The target was the bacteriophage lambda NinG protein from Pasteurellaceae.

Target sequence: MLNKVRSKKCKICENEFTPRNSLQKCCSMECALIFAKQSKAEAEQKANNKRKKAFKEENKTLNALTQEAQAAVNKYIRLRDEGKTCISCGVPLVREGFGGGFDAGHYRSRGSAPHLRFYTLNIAGQCKRCNRYFGGNYQQFRLGLIERLGVEKVEAIEKDQRARHYSKEDLRRIKQIFNKKCKLLEKRKGLF

Starting binder: MSSEEEKKKFMEELLEKAKELAEKYGYPGIIDYLLALDEEEFEIFEEELGENFEEILDDEIRR

Nothing was tested at the bench; all structures and effects on binding are model predictions.

Step 1 made the swaps K8E/L57I. The binder's Lys8 had no lasting target contact, while Leu57, in helix 4, lay against the target's Ile177 and Lys181. Against the starting design, the variant won on predicted affinity, and both swaps were kept. Ile57 retained the Ile177 contact, Glu8 stayed off the interface, and the binder's Glu4 now touched the target's Glu152. The contacts did not explain the gain.

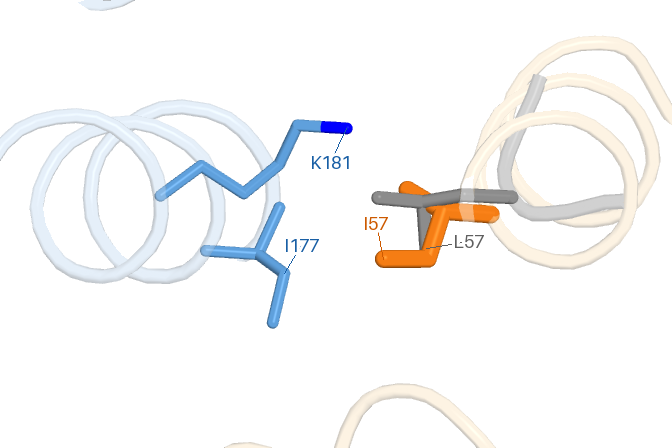
L57I beside target Ile177 and Lys181, with the old side chain gray, the new one orange and target residues blue. In every panel, a dashed line is a polar contact in that particular model; the text follows the consensus of the predictions, so the two can differ.

Step 2 tried E4L/D32S/E47V. Glu4 sat by target Glu152, while Asp32 and Glu47 formed salt bridges with target Arg173 and Arg188. Predicted engagement of the target waned sharply, and the swaps were dropped. Leu4 made no stable contact, and Ser32 and Val47 only grazed their arginines. Removing acidic partners from a basic surface was a likely cause.

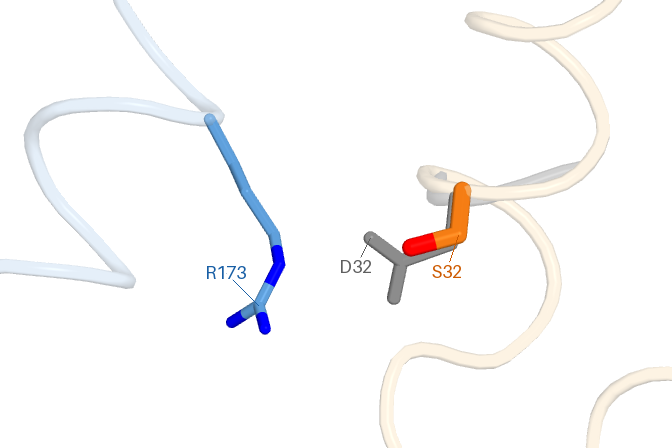
D32S beside target Arg173.

Step 3 introduced L34D/D58L. Leu34, in helix 2, rested on target Ile177 and hydrogen-bonded to Lys180 through its backbone; Asp58 touched target Tyr119 and hydrogen-bonded to Thr120. Binding was assessed as far weaker than that of the best design so far, and the model could not place the variant reliably. Either a charge beside Ile177 or the loss of the Thr120 bond may have been responsible.

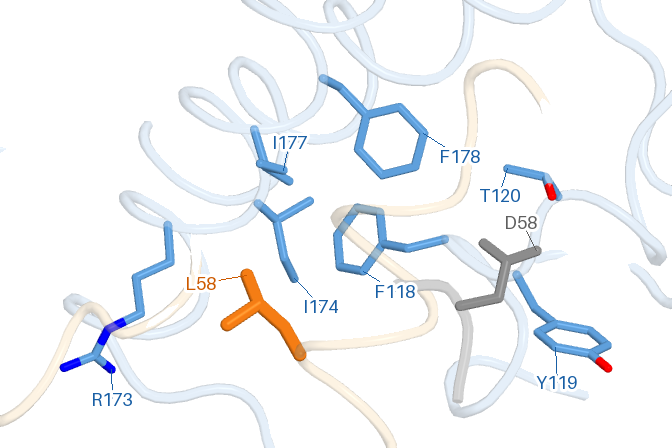
D58L, overlaid on the earlier pose, near target Tyr119, Thr120 and Phe178.

Step 4 made F53Y/E54A/I61H, all in helix 4. Phe53 brushed target Lys181, Glu54 bonded to target Tyr76 and Lys181, and Ile61 nestled against target Ile174 and Phe178. With these swaps applied, binding was expected to weaken greatly. No dependable pose emerged. Alanine could not supply the polar bonds, and histidine probably suited the hydrophobic patch poorly.

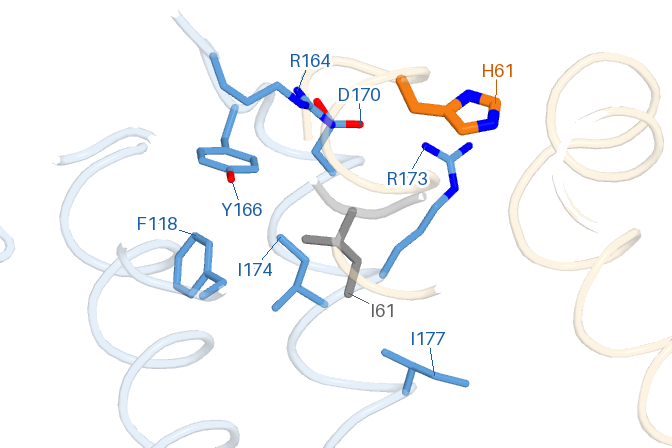
I61H, overlaid on the earlier pose, near target Arg164, Tyr166 and Ile174.

Step 5 tested D32N/L37V/F42M. Asp32 paired with target Arg173, the backbone of loop residue Leu37 bonded to target Lys180, and Phe42, in helix 3, spanned target Ile177, Lys180, Lys181 and Leu184. The model's estimate was that the swaps greatly weakened binding. Val37 kept the backbone bond, but Asn32 offered only a neutral hydrogen bond and Met42 reached just Lys180 and Leu184. Both the charge and the broad ring may have mattered.

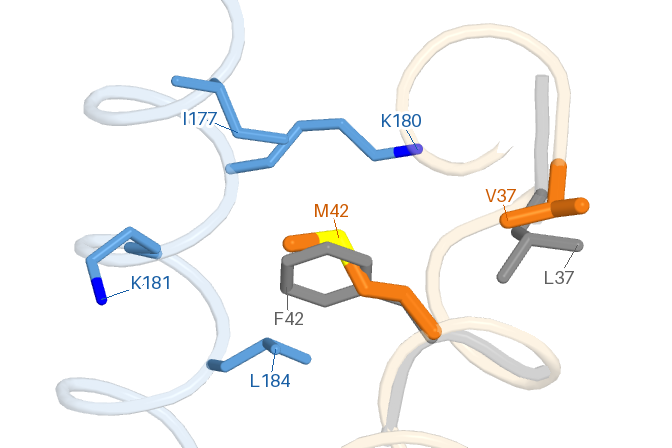
F42M and L37V near target Ile177, Lys180, Lys181 and Leu184.

Step 6 made F42Q/I61L. Phe42 covered the target surface from Ile177 to Leu184, and Ile61 met target Ile174 and Phe178, with a backbone bond to Arg164. Introducing the pair gave much looser predicted binding, with no trustworthy pose. Polar glutamine was probably a poor substitute for the ring, although leucine's different branching could also have contributed.

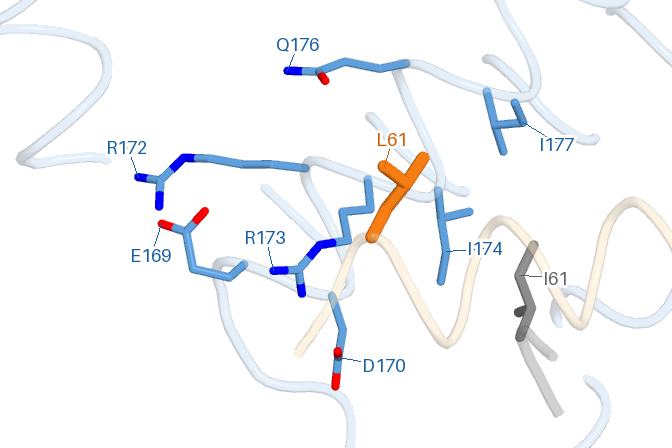
I61L, overlaid on the earlier pose, near target Arg173, Ile174 and Ile177.

Step 7 tried D58L/R63Y. Asp58 lay against target Tyr119 and bonded to Thr120, and the terminal Arg63 made a backbone bond to target Arg164. Against the best design so far, the variant lost heavily on predicted affinity. Neither new residue held the target, and the binder's Ile61 and Arg62 lost contact with Phe178 and His115, respectively. Together with step 3, this suggested that Asp58 anchored helix 4, though D58L was never tested alone.

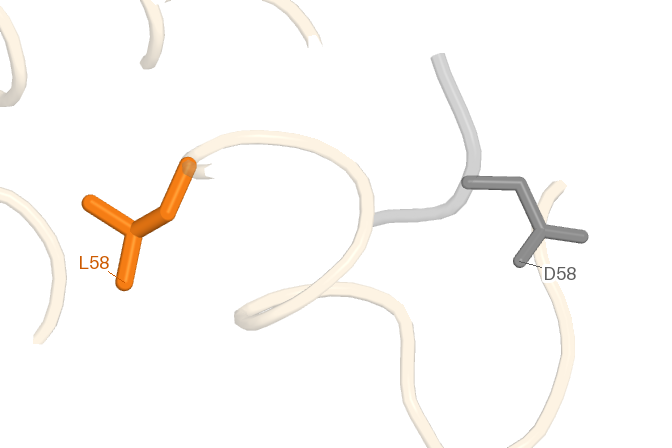
D58L, with the earlier binder overlaid on the new pose and no target residue near enough to draw.

Step 8 introduced E43W/D59R. Glu43 touched target Leu184 and paired with Lys187, while Asp59 skimmed target Tyr119. Computed engagement of the target waned, and neither swap was retained. Trp43 lay against Leu184 and Arg188, the binder's Glu39 took over the Lys187 salt bridge, and Arg59 found no partner. The extra bulk perhaps failed to offset a more positive charge facing a basic surface.

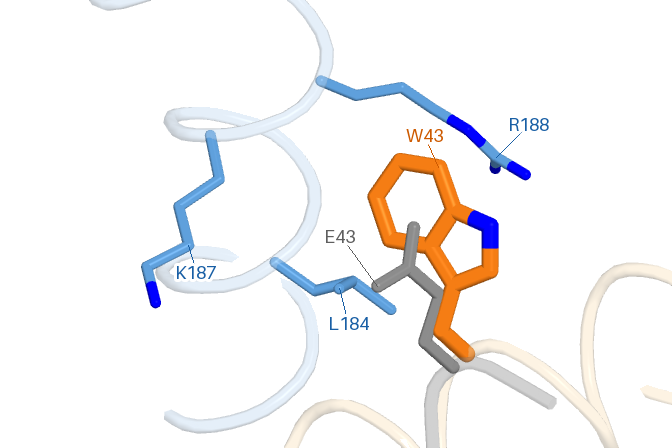
E43W beside target Leu184, Lys187 and Arg188.

Step 9 made L15R/E54D/E60D. Leu15 was away from the interface, Glu54 bonded to target Tyr76 and Lys181, and Glu60 grazed target Arg164. Binding was predicted to be stronger than that of the best design so far, and all three swaps were carried forward. Asp54 kept both bonds, settled against Tyr76 and added a salt bridge to target Arg80, while Arg15 and Asp60 made little or no contact. The shorter acid plausibly fitted better between the basic residues, although its effect was not isolated.

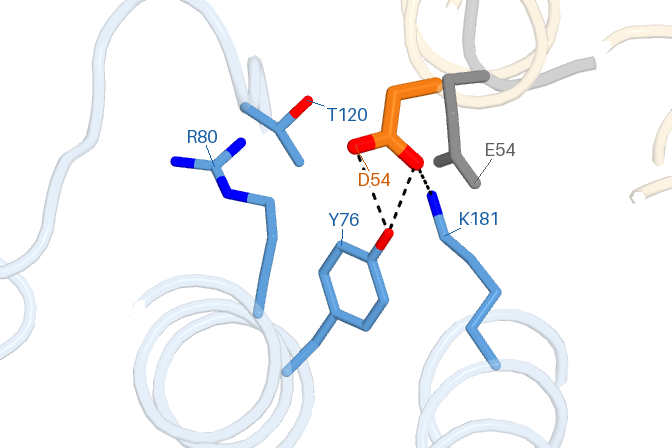
E54D among target Tyr76, Arg80, Thr120 and Lys181.

Step 10 tested L34K/E46R/E47N. Leu34 rested on target Ile177, Glu46 touched target Leu184, and both Glu46 and Glu47 paired with target Arg188. With these swaps, binding was expected to weaken severely, and the pose became uncertain. Positive side chains near Lys180 and Arg188 were probably repelled, with neither acid left to compensate.

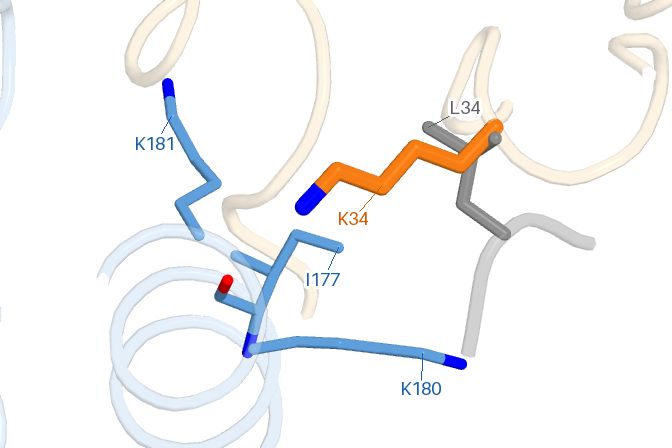
L34K, overlaid on the earlier pose, near target Ile177, Lys180 and Lys181.

Step 11 tried F42I/E46K/D54E. Phe42 lay across the target from Ile177 to Leu184, Glu46 paired with target Arg188, and Asp54 linked target Tyr76, Arg80 and Lys181. The model estimated that binding was greatly weakened and offered no reliable pose. Because earlier designs had accommodated Glu54, the lost ring and the charge reversal at position 46 were the likelier causes.

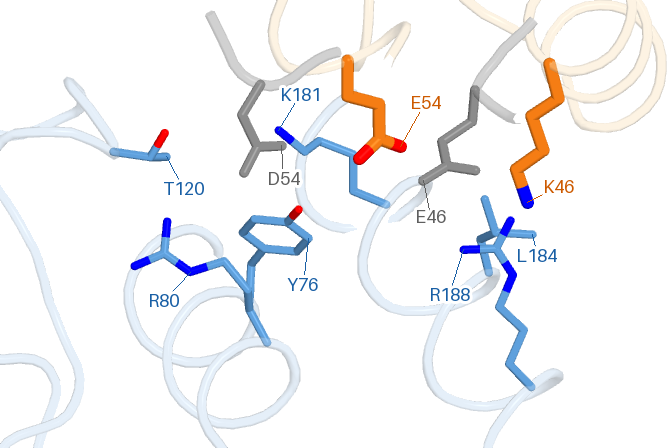
D54E and E46K, overlaid on the earlier pose, near target Tyr76, Arg80, Lys181 and Arg188.

Step 12 introduced S3E/L35E/R62N. Ser3 had no lasting contact, and Leu35 lay against target Gln176 and Ile177. Arg62 stretched along target His115, Tyr119 and Arg162 and formed a salt bridge with Asp160. These swaps brought much looser predicted binding, and the variant could not be placed with confidence. Glutamate probably disrupted the hydrophobic contact at Ile177, and asparagine may have been too small to cover the target's loops.

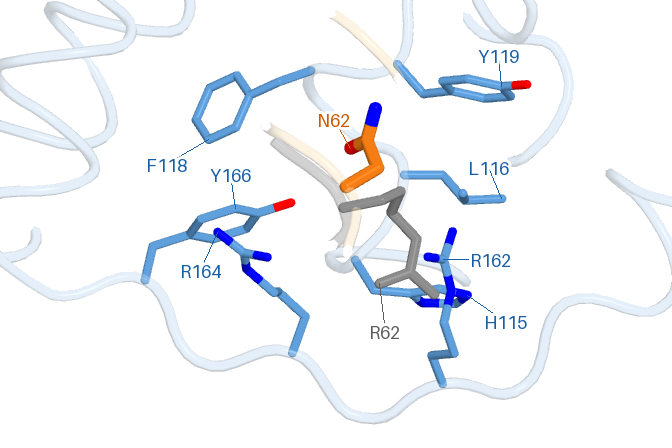
R62N near target His115, Tyr119, Arg162 and Arg164.

Step 13 made S3E/E46V/E47D. Ser3 was off the interface, Glu46 touched target Leu184, and Glu46 and Glu47 shared target Arg188. Against the best design so far, the variant roughly tied on predicted affinity and was not adopted. Glu3 made no contact, Val46 lay against Lys181 and Leu184, and Asp47 kept a salt bridge to Arg188. One acid there apparently sufficed in this combination.

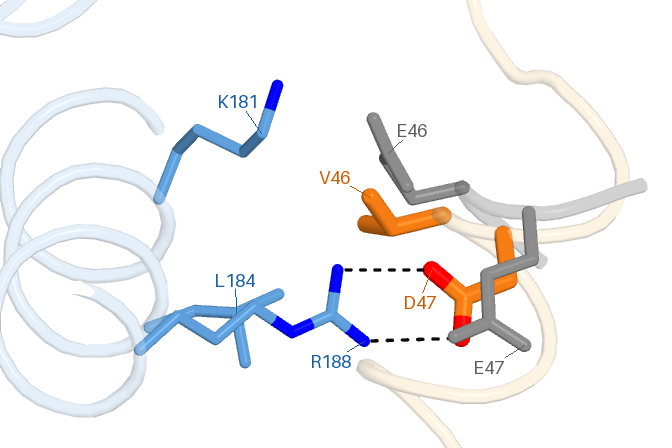
E46V and E47D beside target Lys181, Leu184 and Arg188.

Step 14 tested I30P/E47D. Ile30, in helix 2, made no stable target contact, and Glu47 paired with target Arg188. Modelled engagement of the target fell steeply. Asp47 preserved its salt bridge, but Glu46 switched from Arg188 to Lys181. As Asp47 had been tolerated in step 13, proline was the likelier cause, perhaps by distorting a helix that carried several interface residues.

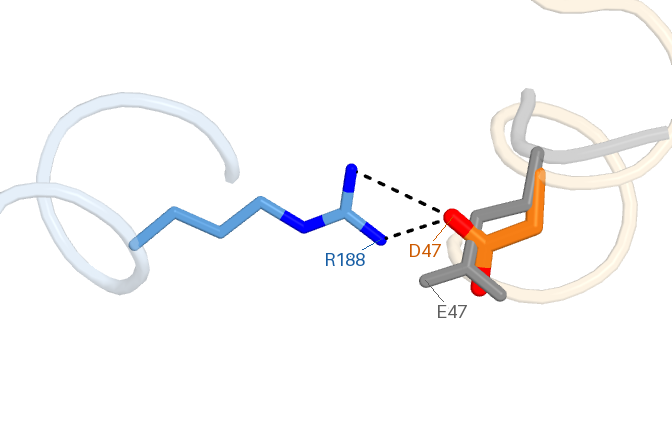
E47D beside target Arg188.

Step 15 tried E46V/N52A. Glu46 contacted target Leu184 and Arg188, whereas Asn52, in helix 4, had no regular target partner. Binding was assessed as weaker than that of the best design so far. Val46 touched only Leu184, Ala52 stayed clear of the target, and the binder's Glu55 and Arg62 lost contact with Leu121 and His115, respectively. Given step 13, losing Asn52 may have unsettled helix 4, or Val46 may have depended on its earlier companions.

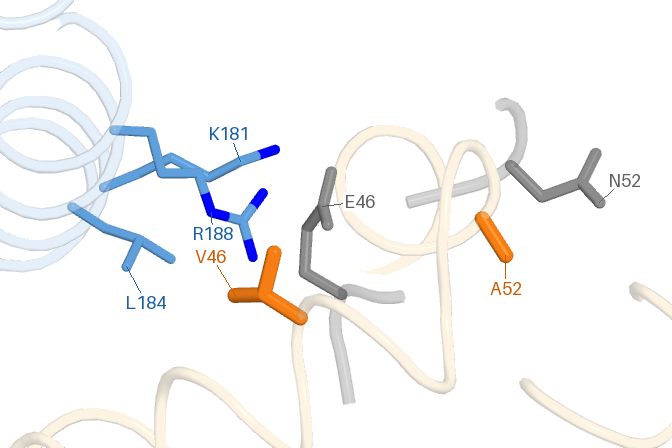
E46V and N52A, with target Lys181, Leu184 and Arg188.

Step 16 made E4D/R62H. Glu4 sat near the like-charged target Glu152, and Arg62 lay along target His115, Tyr119 and Arg162 while pairing with Asp160. With both swaps applied, binding was expected to persist about unchanged, and they were not kept. Asp4 lost contact with the target. His62 gave up the salt bridge but kept the other three neighbours, hydrogen-bonding to Arg162 and the His115 backbone. Coverage and hydrogen bonding therefore seemed to matter more here than charge.

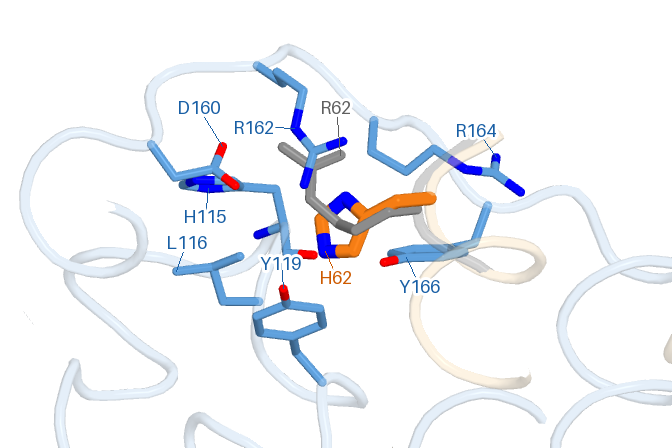
R62H among target His115, Tyr119, Asp160 and Arg162.

The best design overall came from step 9 and carried K8E/L15R/E54D/L57I/E60D. It was predicted to bind far better than the starting design, with a confidently modelled interface.

Final binder: MSSEEEKEKFMEELREKAKELAEKYGYPGIIDYLLALDEEEFEIFEEELGENFDEIIDDDIRR

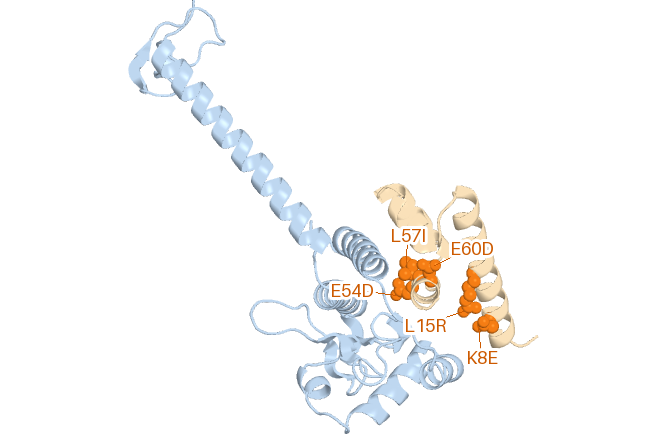
The final complex, with the target pale blue, the binder pale orange and side chains that differ from the start as orange spheres.

The predictions favored a binder that covered the target's hydrophobic stripe of Ile174, Ile177, Phe178 and Leu184, using Leu34, Leu35, the ring of Phe42, Ile57 and Ile61. They also favored acids facing the surrounding basic residues: Asp32 at Arg173, Glu43 at Lys187, Glu46 and Glu47 at Arg188, and Asp54 between Arg80 and Lys181. The target's loops were best met by Asp58 bonding to Thr120 and by a sizeable hydrogen-bonding residue, arginine or histidine, at binder position 62.

Because swaps were always combined, these preferences remained inferences. The predictions argued against charges at binder positions 34 and 35, replacing Phe42, Asp58 or Ile61, neutralizing Asp32, placing a positive residue opposite the target's Arg188, and putting proline in helix 2.